The target is an exosome protein from Thermoprotei.

Target sequence: MIRIHELEITTHCHATEDCSKVLKAIFNIVPPSLRDRIEVHKQLLHGYYGNEIVVYTVKVKDQADEILSYLASKLSDSEKAILSATLDLRYDHRTNKLYLRINKQEAFKDNIILYDSDDIVKITLSFKHSRGIKRVREYLREKGLIK

Starting binder sequence: GEEGEGGGEEEEEELEEERKERLKTLVKAAENIAELISEDPGLSLDVIARLFRDLFNYARSVYEFIIYFEKFKKENQ

This is the structural model for those sequences.
């Protein structure tokens, strides 16, 4: 039976952005009951011209299922249909990981919208005990992320 | 001794397998998208457009990979 090993949320705050808003986008992905208990790791990077880029990372193991259930409650039927039909494009069998790319600005507005760009919030699901797109589909359906 | 000459052939085999896997993924996604569109008459035009955009973006990345692989083979002739 496939199970989730780790859920990771990663995004960047660019020098031209308000990082408090970027952090809010991350917290909006996490259920309110967990927001006080997650640990946000911050890494400061210096770009080519000395500009600063902040990388925020949240890693969750034991409460990952709770975050997925919350995401299922936030995704519209349209987003679930898109996720289901495009799942093969998001799953890497070699590493047994599923990547969800979320619109960063919409996440700040408390909306979860799948979005393919360079400036997003990335959710990475690492699986254990089994692998393969069929098992991942069954798991996501069980959690309500797809129909 | 040093057996460096085999490295290029092993890398080419890995790239060929990646090409096959990317093409297989593209076909599977296209099949799933076509099935959703054909079986759900209630899909909005916006959802249909987003499905095709996702597929097109992936197809473009496959094209770029093929161009890279063809360049690799030419440079290692």
């Amino acid at each position: 039976m496939i199970r989730i090993h780790e859920l990771e949320i990663t995004t960047h705050c660019h020098a031209t952005e308000d990082c408090s808003k970027v952090l809010k986008a991350i917290f909006n992905i996490v259920p309110p009951s967990l927001r006080d208990r997650i640990e946000v790791h911050k890494q400061l990077l210096h770009g080519y011209y000395g500009n600063e880029i902040v990388v925020y990372t949240v890693k969750v193991k034991d409460q990952a299922d709770e975050i997925l259930s919350y995401l299922a409650s936030k995704l519209s039927d349209s987003e679930k249909a898109i996720l289901s039909a495009t799942l093969d494009l998001r799953y890497d069998h070699r590493t047994n990981k599923l990547y969800l790319r979320i619109n960063k600005q919409e996440a700040f507005k408390d909306n979860i919208i799948l979005y393919d760009s360079d400036d997003i919030v990335k959710i990475t699901l690492s699986f254990k005990h089994s692998r393969g797109i069929k098992r991942v589909r069954e798991y996501l359906r069980e959690k309500g992320l797809i129909k | 001794g040093e057996e460096g000459e085999g490295g290029g052939e092993e890398e080419e085999e890995e790239l060929e397998e990646e090409r096959k896997e990317r093409l297989k993924t593209l076909v599977k996604a296209a099949e799933n998208i076509a099935e959703l569109i054909s079986e759900d008459p209630g899909l909005s035009l916006d959802v249909i457009a987003r499905l095709f955009r996702d597929l097109f973006n992936y197809a473009r990345s496959v094209y770029e990979f093929i161009i890279y692989f063809e360049k690799f083979k030419k440079e290692n002739q």

Every structure and binding outcome here came from computer prediction, and none was measured.

## Step 1: Arg50Tyr

We began with Arg50Tyr, whose predicted binding was far weaker than that of the starting design. From the binder's second helix, Arg50 had formed a salt bridge with target Glu79, leaned against Ile82 and hydrogen-bonded to the Leu114 backbone. Tyrosine gave no reliable docking arrangement, possibly because a rigid, neutral ring could not replace arginine's reach and charge. We kept Arg50.

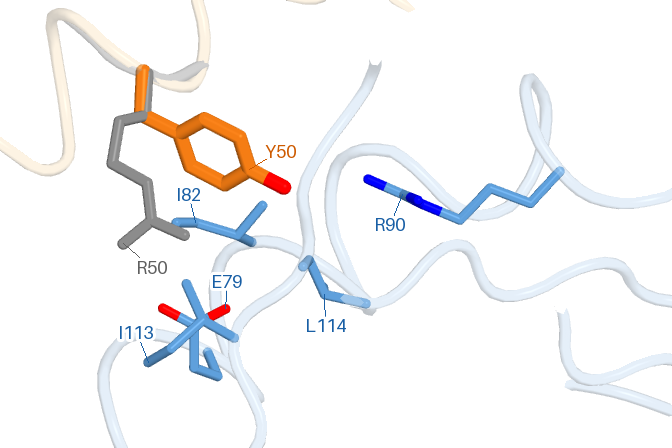
Arg50Tyr laid onto the earlier pose near target Glu79, Ile82 and Leu114, with the old side chain gray, the new one orange and target residues blue. Each close-up shows one of several predicted models, with close polar atoms joined by dashes; only those that persist from model to model count as bonds in the text.

## Step 2: Lys74Arg

Next we looked at Lys74Arg, and predicted binding was essentially unchanged. Neither side chain, near the end of the second helix, engaged the target consistently. A salt bridge appeared between binder Glu18 and target Arg94 without evident benefit, and Lys74 stayed.

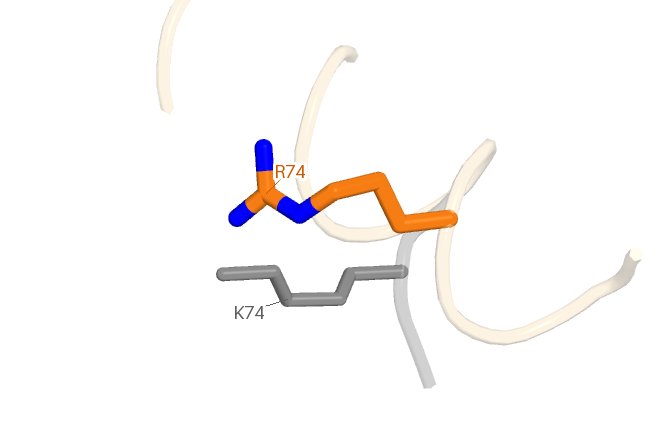
Lys74Arg, with no target residue close enough to draw.

## Step 3: Leu36Phe

After Leu36Phe, modelled binding moved downward. Leucine, in the binder's first helix, had rested against target Ala81. Phenylalanine covered Ala85 as well, but binder Asn32 lost its own contact there. The ring may have crowded its neighbour, and we retained leucine.

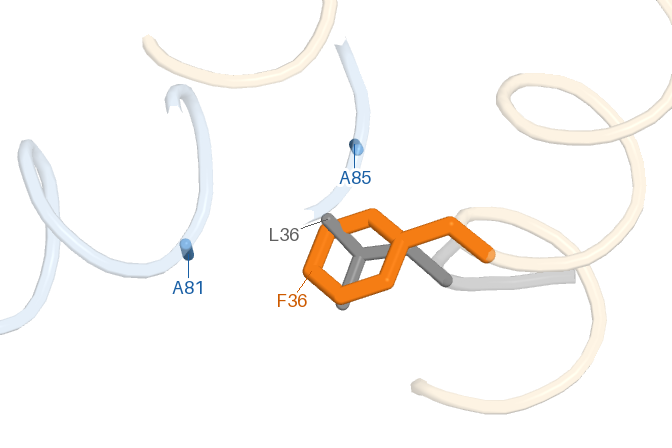
Leu36Phe beside target Ala81 and Ala85.

## Step 4: Arg50Asn

Arg50Asn was predicted to bind far more weakly than the best design so far, still our starting sequence. The complex could not be modelled with any certainty. Short, uncharged asparagine presumably could not span target Glu79, Ile82 and Leu114 as arginine had.

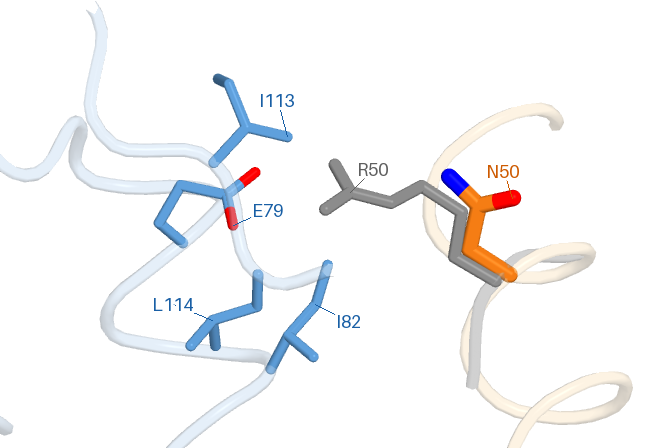
Arg50Asn laid onto the earlier pose near target Glu79, Ile82 and Leu114.

## Step 5: Asn32Asp

For Asn32Asp, the prediction was reduced binding. This first-helix asparagine had touched target Ala85 and hydrogen-bonded to Asp88. Aspartate kept the Ala85 contact and found a salt bridge with target Arg137, but replaced the hydrogen bond with a negative charge close to Asp88. That repulsion probably outweighed the gain, and Asn32 remained.

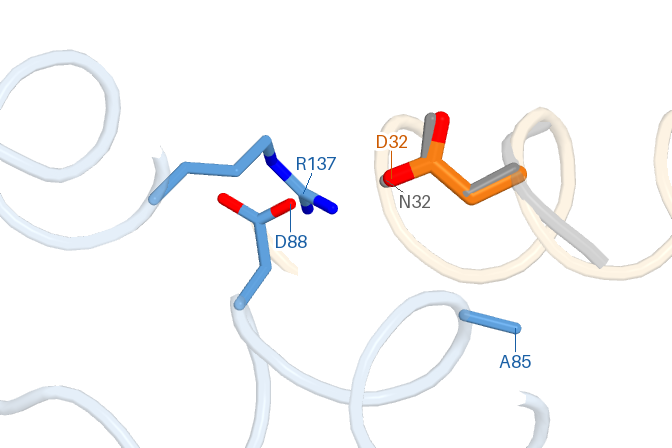
Asn32Asp among target Ala85, Asp88 and Arg137.

## Step 6: Leu36Asn

Leu36Asn lowered computed binding. The side chain moved from target Ala81 to Ala85, which binder Leu51 now touched and binder Asn32 no longer did. The bridge from binder Glu18 to target Arg94 also reappeared. A polar amide was likely a poorer partner than leucine for these nonpolar alanines, and we left it behind.

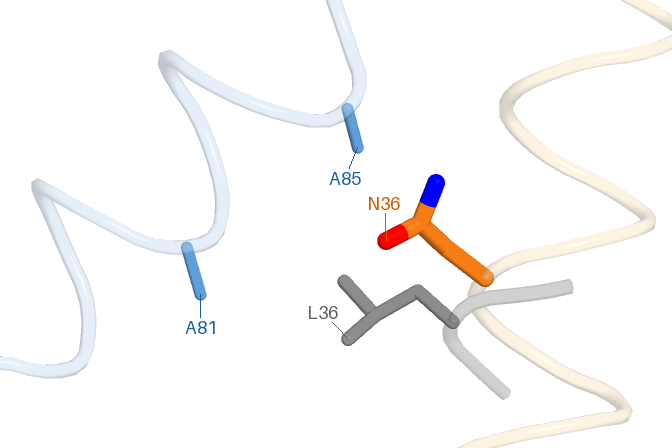
Leu36Asn beside target Ala81 and Ala85.

## Step 7: Arg50His

Predicted binding with Arg50His was weaker than that of the best design so far. Histidine lay against target Ile82 and Leu114, but the Glu79 salt bridge and the backbone hydrogen bond were gone, as was binder Ile33's contact with target Ala85. Packing alone apparently could not replace arginine's polar interactions.

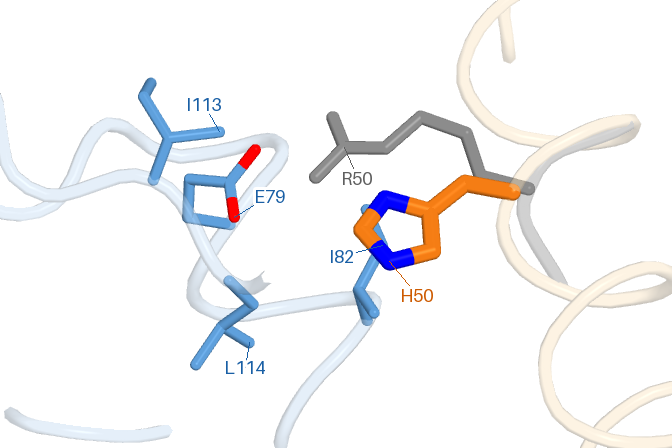
Arg50His near target Glu79, Ile82 and Leu114.

## Step 8: Asp54Ala

Then came Asp54Ala, with a large predicted gain in binding. Aspartate, in the second helix, had touched target Thr86 and formed a salt bridge with Arg90. Alanine kept only the Thr86 contact, while binder Asn57 gained a hydrogen bond to the backbone of target Asp116.

Why might giving up a salt bridge have helped? Burying a charge means stripping away water, and this charge also sat near the target's acidic Asp116. Alanine plausibly relieved those costs, and it favors a helix too. This became the best design so far.

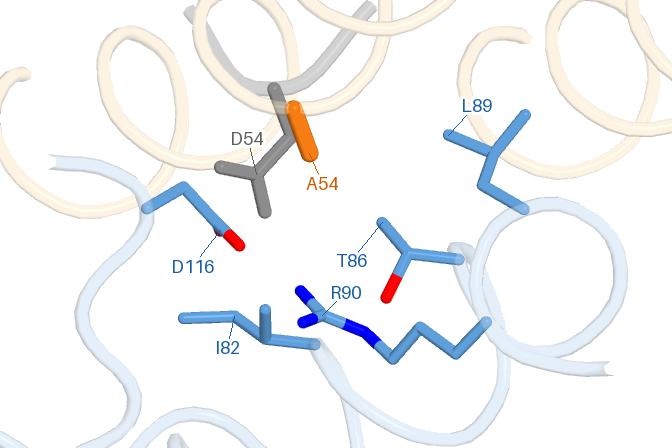
Asp54Ala near target Thr86, Arg90 and Asp116.

## Step 9: Ile67Ala

On that new background, Ile67Ala moved modelled binding neither up nor down. This second-helix position made no lasting contact with the target as either residue. Its bulk seemed unimportant for binding, and we kept isoleucine.

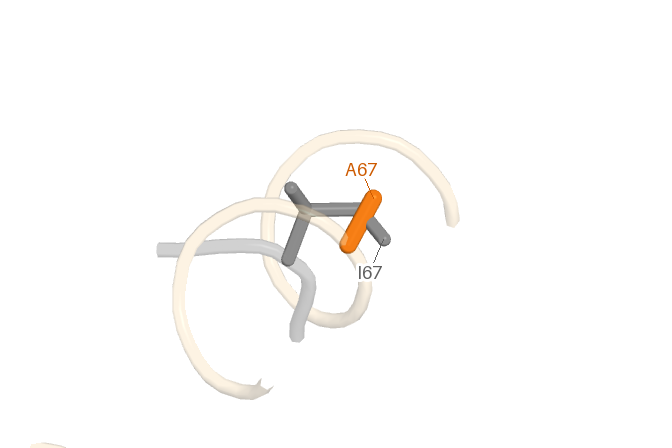
Ile67Ala, with no target residue close enough to draw.

## Step 10: Phe52Leu

The Phe52Leu variant had weaker predicted binding than the best design so far. Neither side chain held a contact with the target, so the contacts offered no explanation. Phenylalanine may have supported the packing between the binder's own helices, and it stayed.

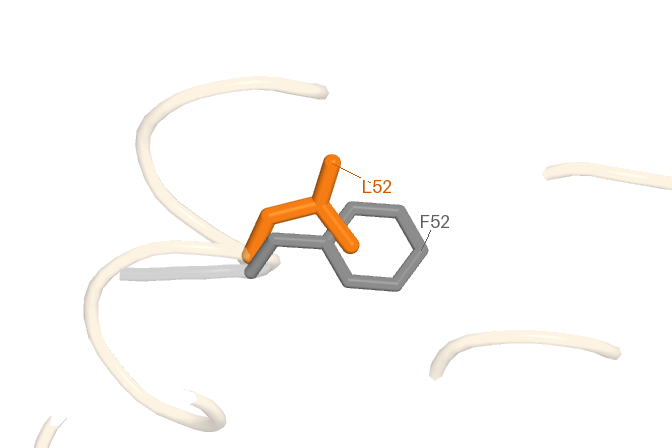
Phe52Leu, with no target residue close enough to draw.

## Step 11: Ala54Gly

We tried Ala54Gly, and the model called for sharply reduced binding. Glycine lost target Thr86 and only grazed Leu89 and Asp116, while binder Asn57 lost its hydrogen bond to the Asp116 backbone. Removing the methyl group probably left a gap and loosened the helix, so we held on to alanine.

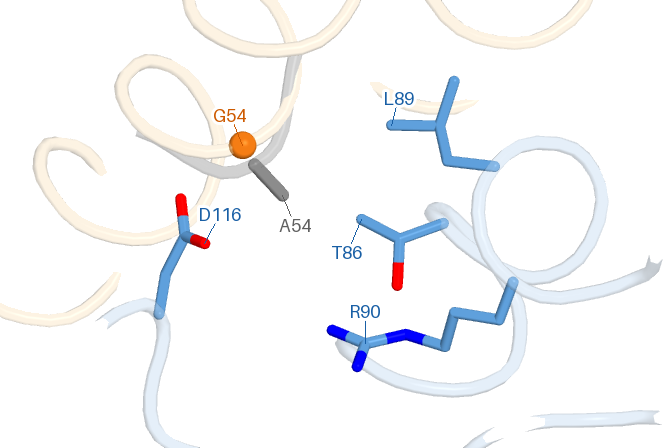
Ala54Gly near target Thr86, Leu89 and Asp116.

## Step 12: Leu36Asp

With Leu36Asp, computed binding fell steeply. Aspartate let go of target Ala81 and merely brushed Ala85. Binder Thr25, Asn32 and Val47 lost their packing against target Asp88, Ala85 and Ile82, respectively, although binder Asn57 now leaned on target Asp116. A charge facing this nonpolar patch seemed to unsettle both binder helices, and we discarded it.

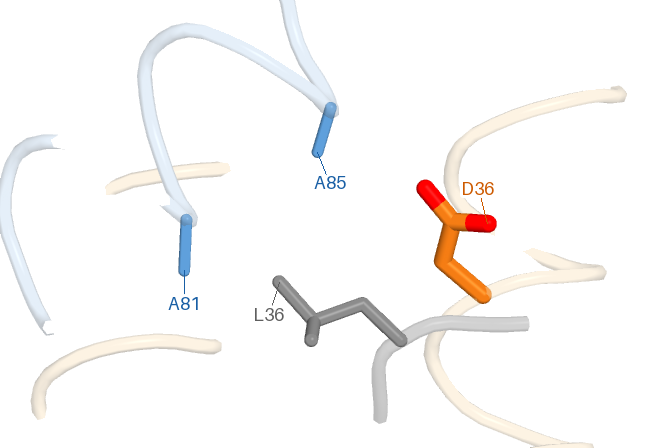
Leu36Asp beside target Ala81 and Ala85.

## Step 13: Tyr58Ile

Tyr58Ile was expected to bind far more weakly than the best design so far. Tyrosine had extended from the second helix to lie against target Leu89, whereas isoleucine yielded no trustworthy model of the complex. Hydrophobicity alone was apparently insufficient, and the ring's reach and broad face probably mattered. Tyr58 remained.

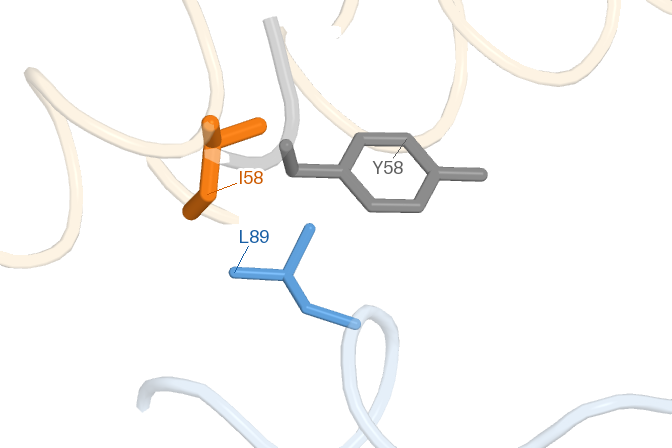
Tyr58Ile beside target Leu89.

## Step 14: Leu36Phe

We revisited Leu36Phe, now alongside Ala54, and it reduced predicted binding here too. The ring again spanned target Ala81 and Ala85, and binder Asn32 again lost Ala85. A new contact between binder Leu55 and target Leu89 did not compensate. The repetition supported the idea of crowding, and leucine stayed.

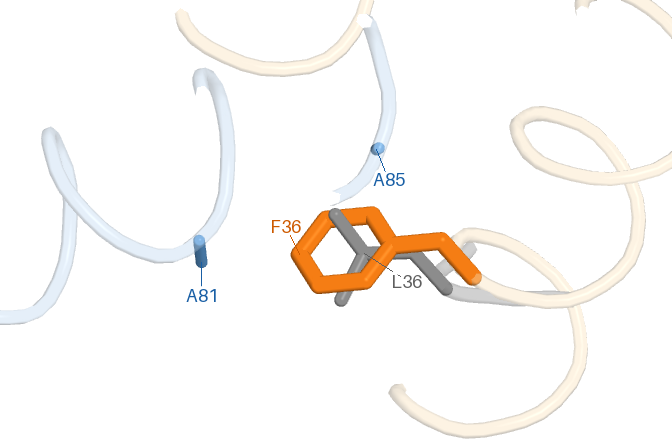
Leu36Phe beside target Ala81 and Ala85.

## Step 15: Ser38Lys

After Ser38Lys, modelled binding held level. Neither residue at this first-helix position engaged the target persistently, so the added charge apparently had no partner there. We kept serine.

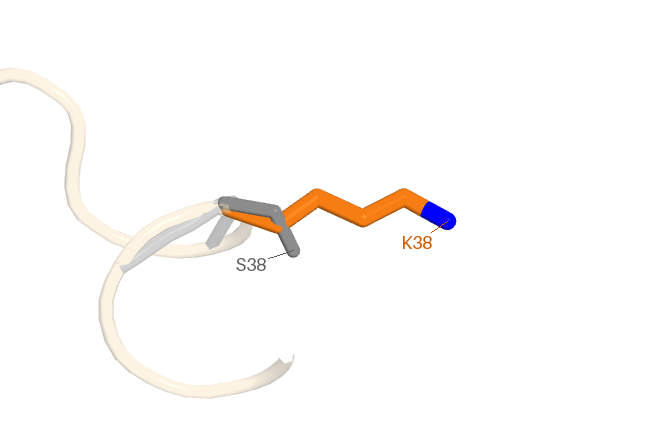
Ser38Lys, with no target residue close enough to draw.

## Step 16: Glu21Tyr

With Glu21Tyr, predicted binding was stronger than that of the best design so far. Glutamate, in the first helix, had made no stable contact with the target. Tyrosine settled against His93 in a target loop, and binder Glu18 gained a hydrogen bond to the same histidine. The aromatic ring likely extended the interface by giving His93 a flat surface to rest on. We carried Tyr21 forward with Ala54.

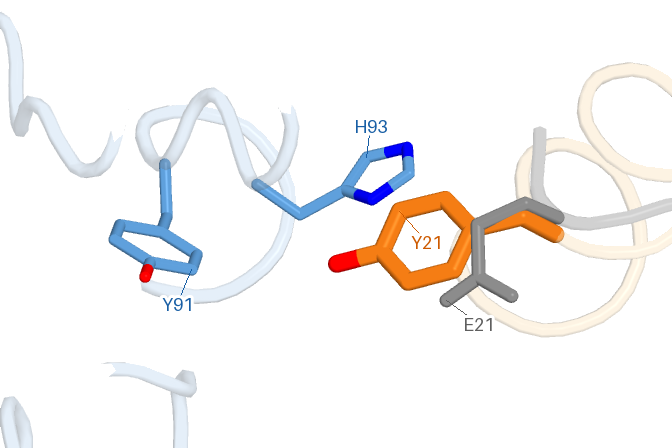
Glu21Tyr near target Tyr91 and His93.

## Step 17: Phe56Lys

Phe56Lys did little to predicted binding. Neither residue kept in touch with the target from this second-helix position, which tolerated even a switch from aromatic to charged. With nothing gained, Phe56 stayed.

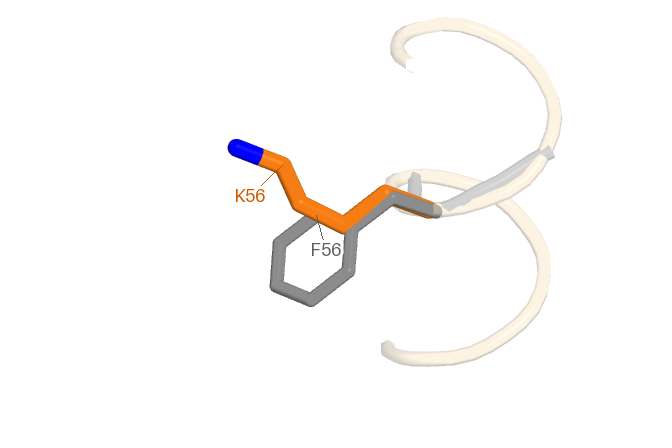
Phe56Lys, with no target residue close enough to draw.

## Step 18: Ala54Met

Ala54Met sent computed binding downward. Methionine retained target Thr86 and also reached Leu89, Arg90 and Asp116, while binder Arg53 formed a salt bridge with Asp116. Despite the added contacts, the longer chain may have been too bulky for a close fit. Taken with aspartate and glycine, it suggested a site suited to a methyl group, and we kept alanine.

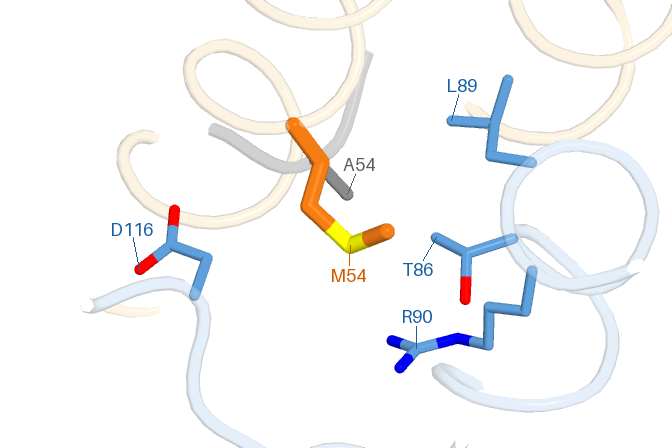
Ala54Met among target Thr86, Leu89, Arg90 and Asp116.

## Step 19: Glu10Arg

Predicted binding with Glu10Arg was on par with that of the best design so far. Neither residue, early in the first helix, made sustained contact with the target, which likely explains why reversing the charge mattered so little. Glu10 remained.

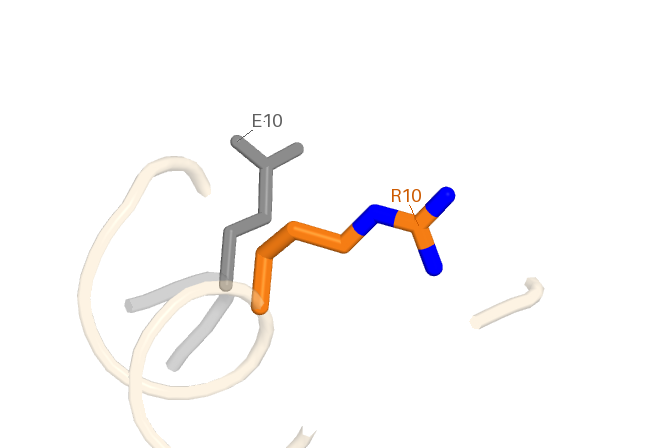
Glu10Arg, with no target residue close enough to draw.

## What the predictions favored

The best design overall carried Glu21Tyr/Asp54Ala. Its interface was modelled with confidence, and its predicted binding was far stronger than at the start.

Final binder sequence: GEEGEGGGEEEEEELEEERKYRLKTLVKAAENIAELISEDPGLSLDVIARLFRALFNYARSVYEFIIYFEKFKKENQ

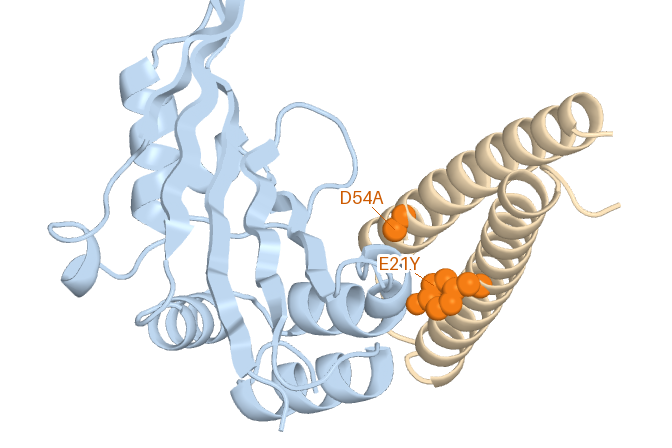
The final complex, with the target pale blue, the binder pale orange and the Glu21Tyr/Asp54Ala side chains as orange spheres.

So what did this target want? The predictions favored close nonpolar packing along its helical surface from Ala81 to Leu89. That meant a medium-sized leucine at binder position 36 against target Ala81, a small alanine at 54 against Thr86, and tyrosine at 58 against Leu89. Binder Ala29, Val47 and Leu51 added to that packing, though we never varied them.

Around this patch, the models favored a long, positive arginine at binder position 50 for target Glu79 and the Leu114 backbone, neutral asparagine at 32 near Asp88, and an aromatic tyrosine at 21 against His93. Binder Glu18, Arg53 and Asn57 supplied hydrogen bonds to the target's loops. Phe52 was also worth keeping, although it lay outside the interface.

The predictions argued against aspartate at binder positions 32, 36 and 54, a ring or polar group at 36, glycine or a long chain at 54, isoleucine at 58, and every replacement tried for Arg50. Here, a side chain's fit appeared to matter more than extra contacts or a salt bridge alone.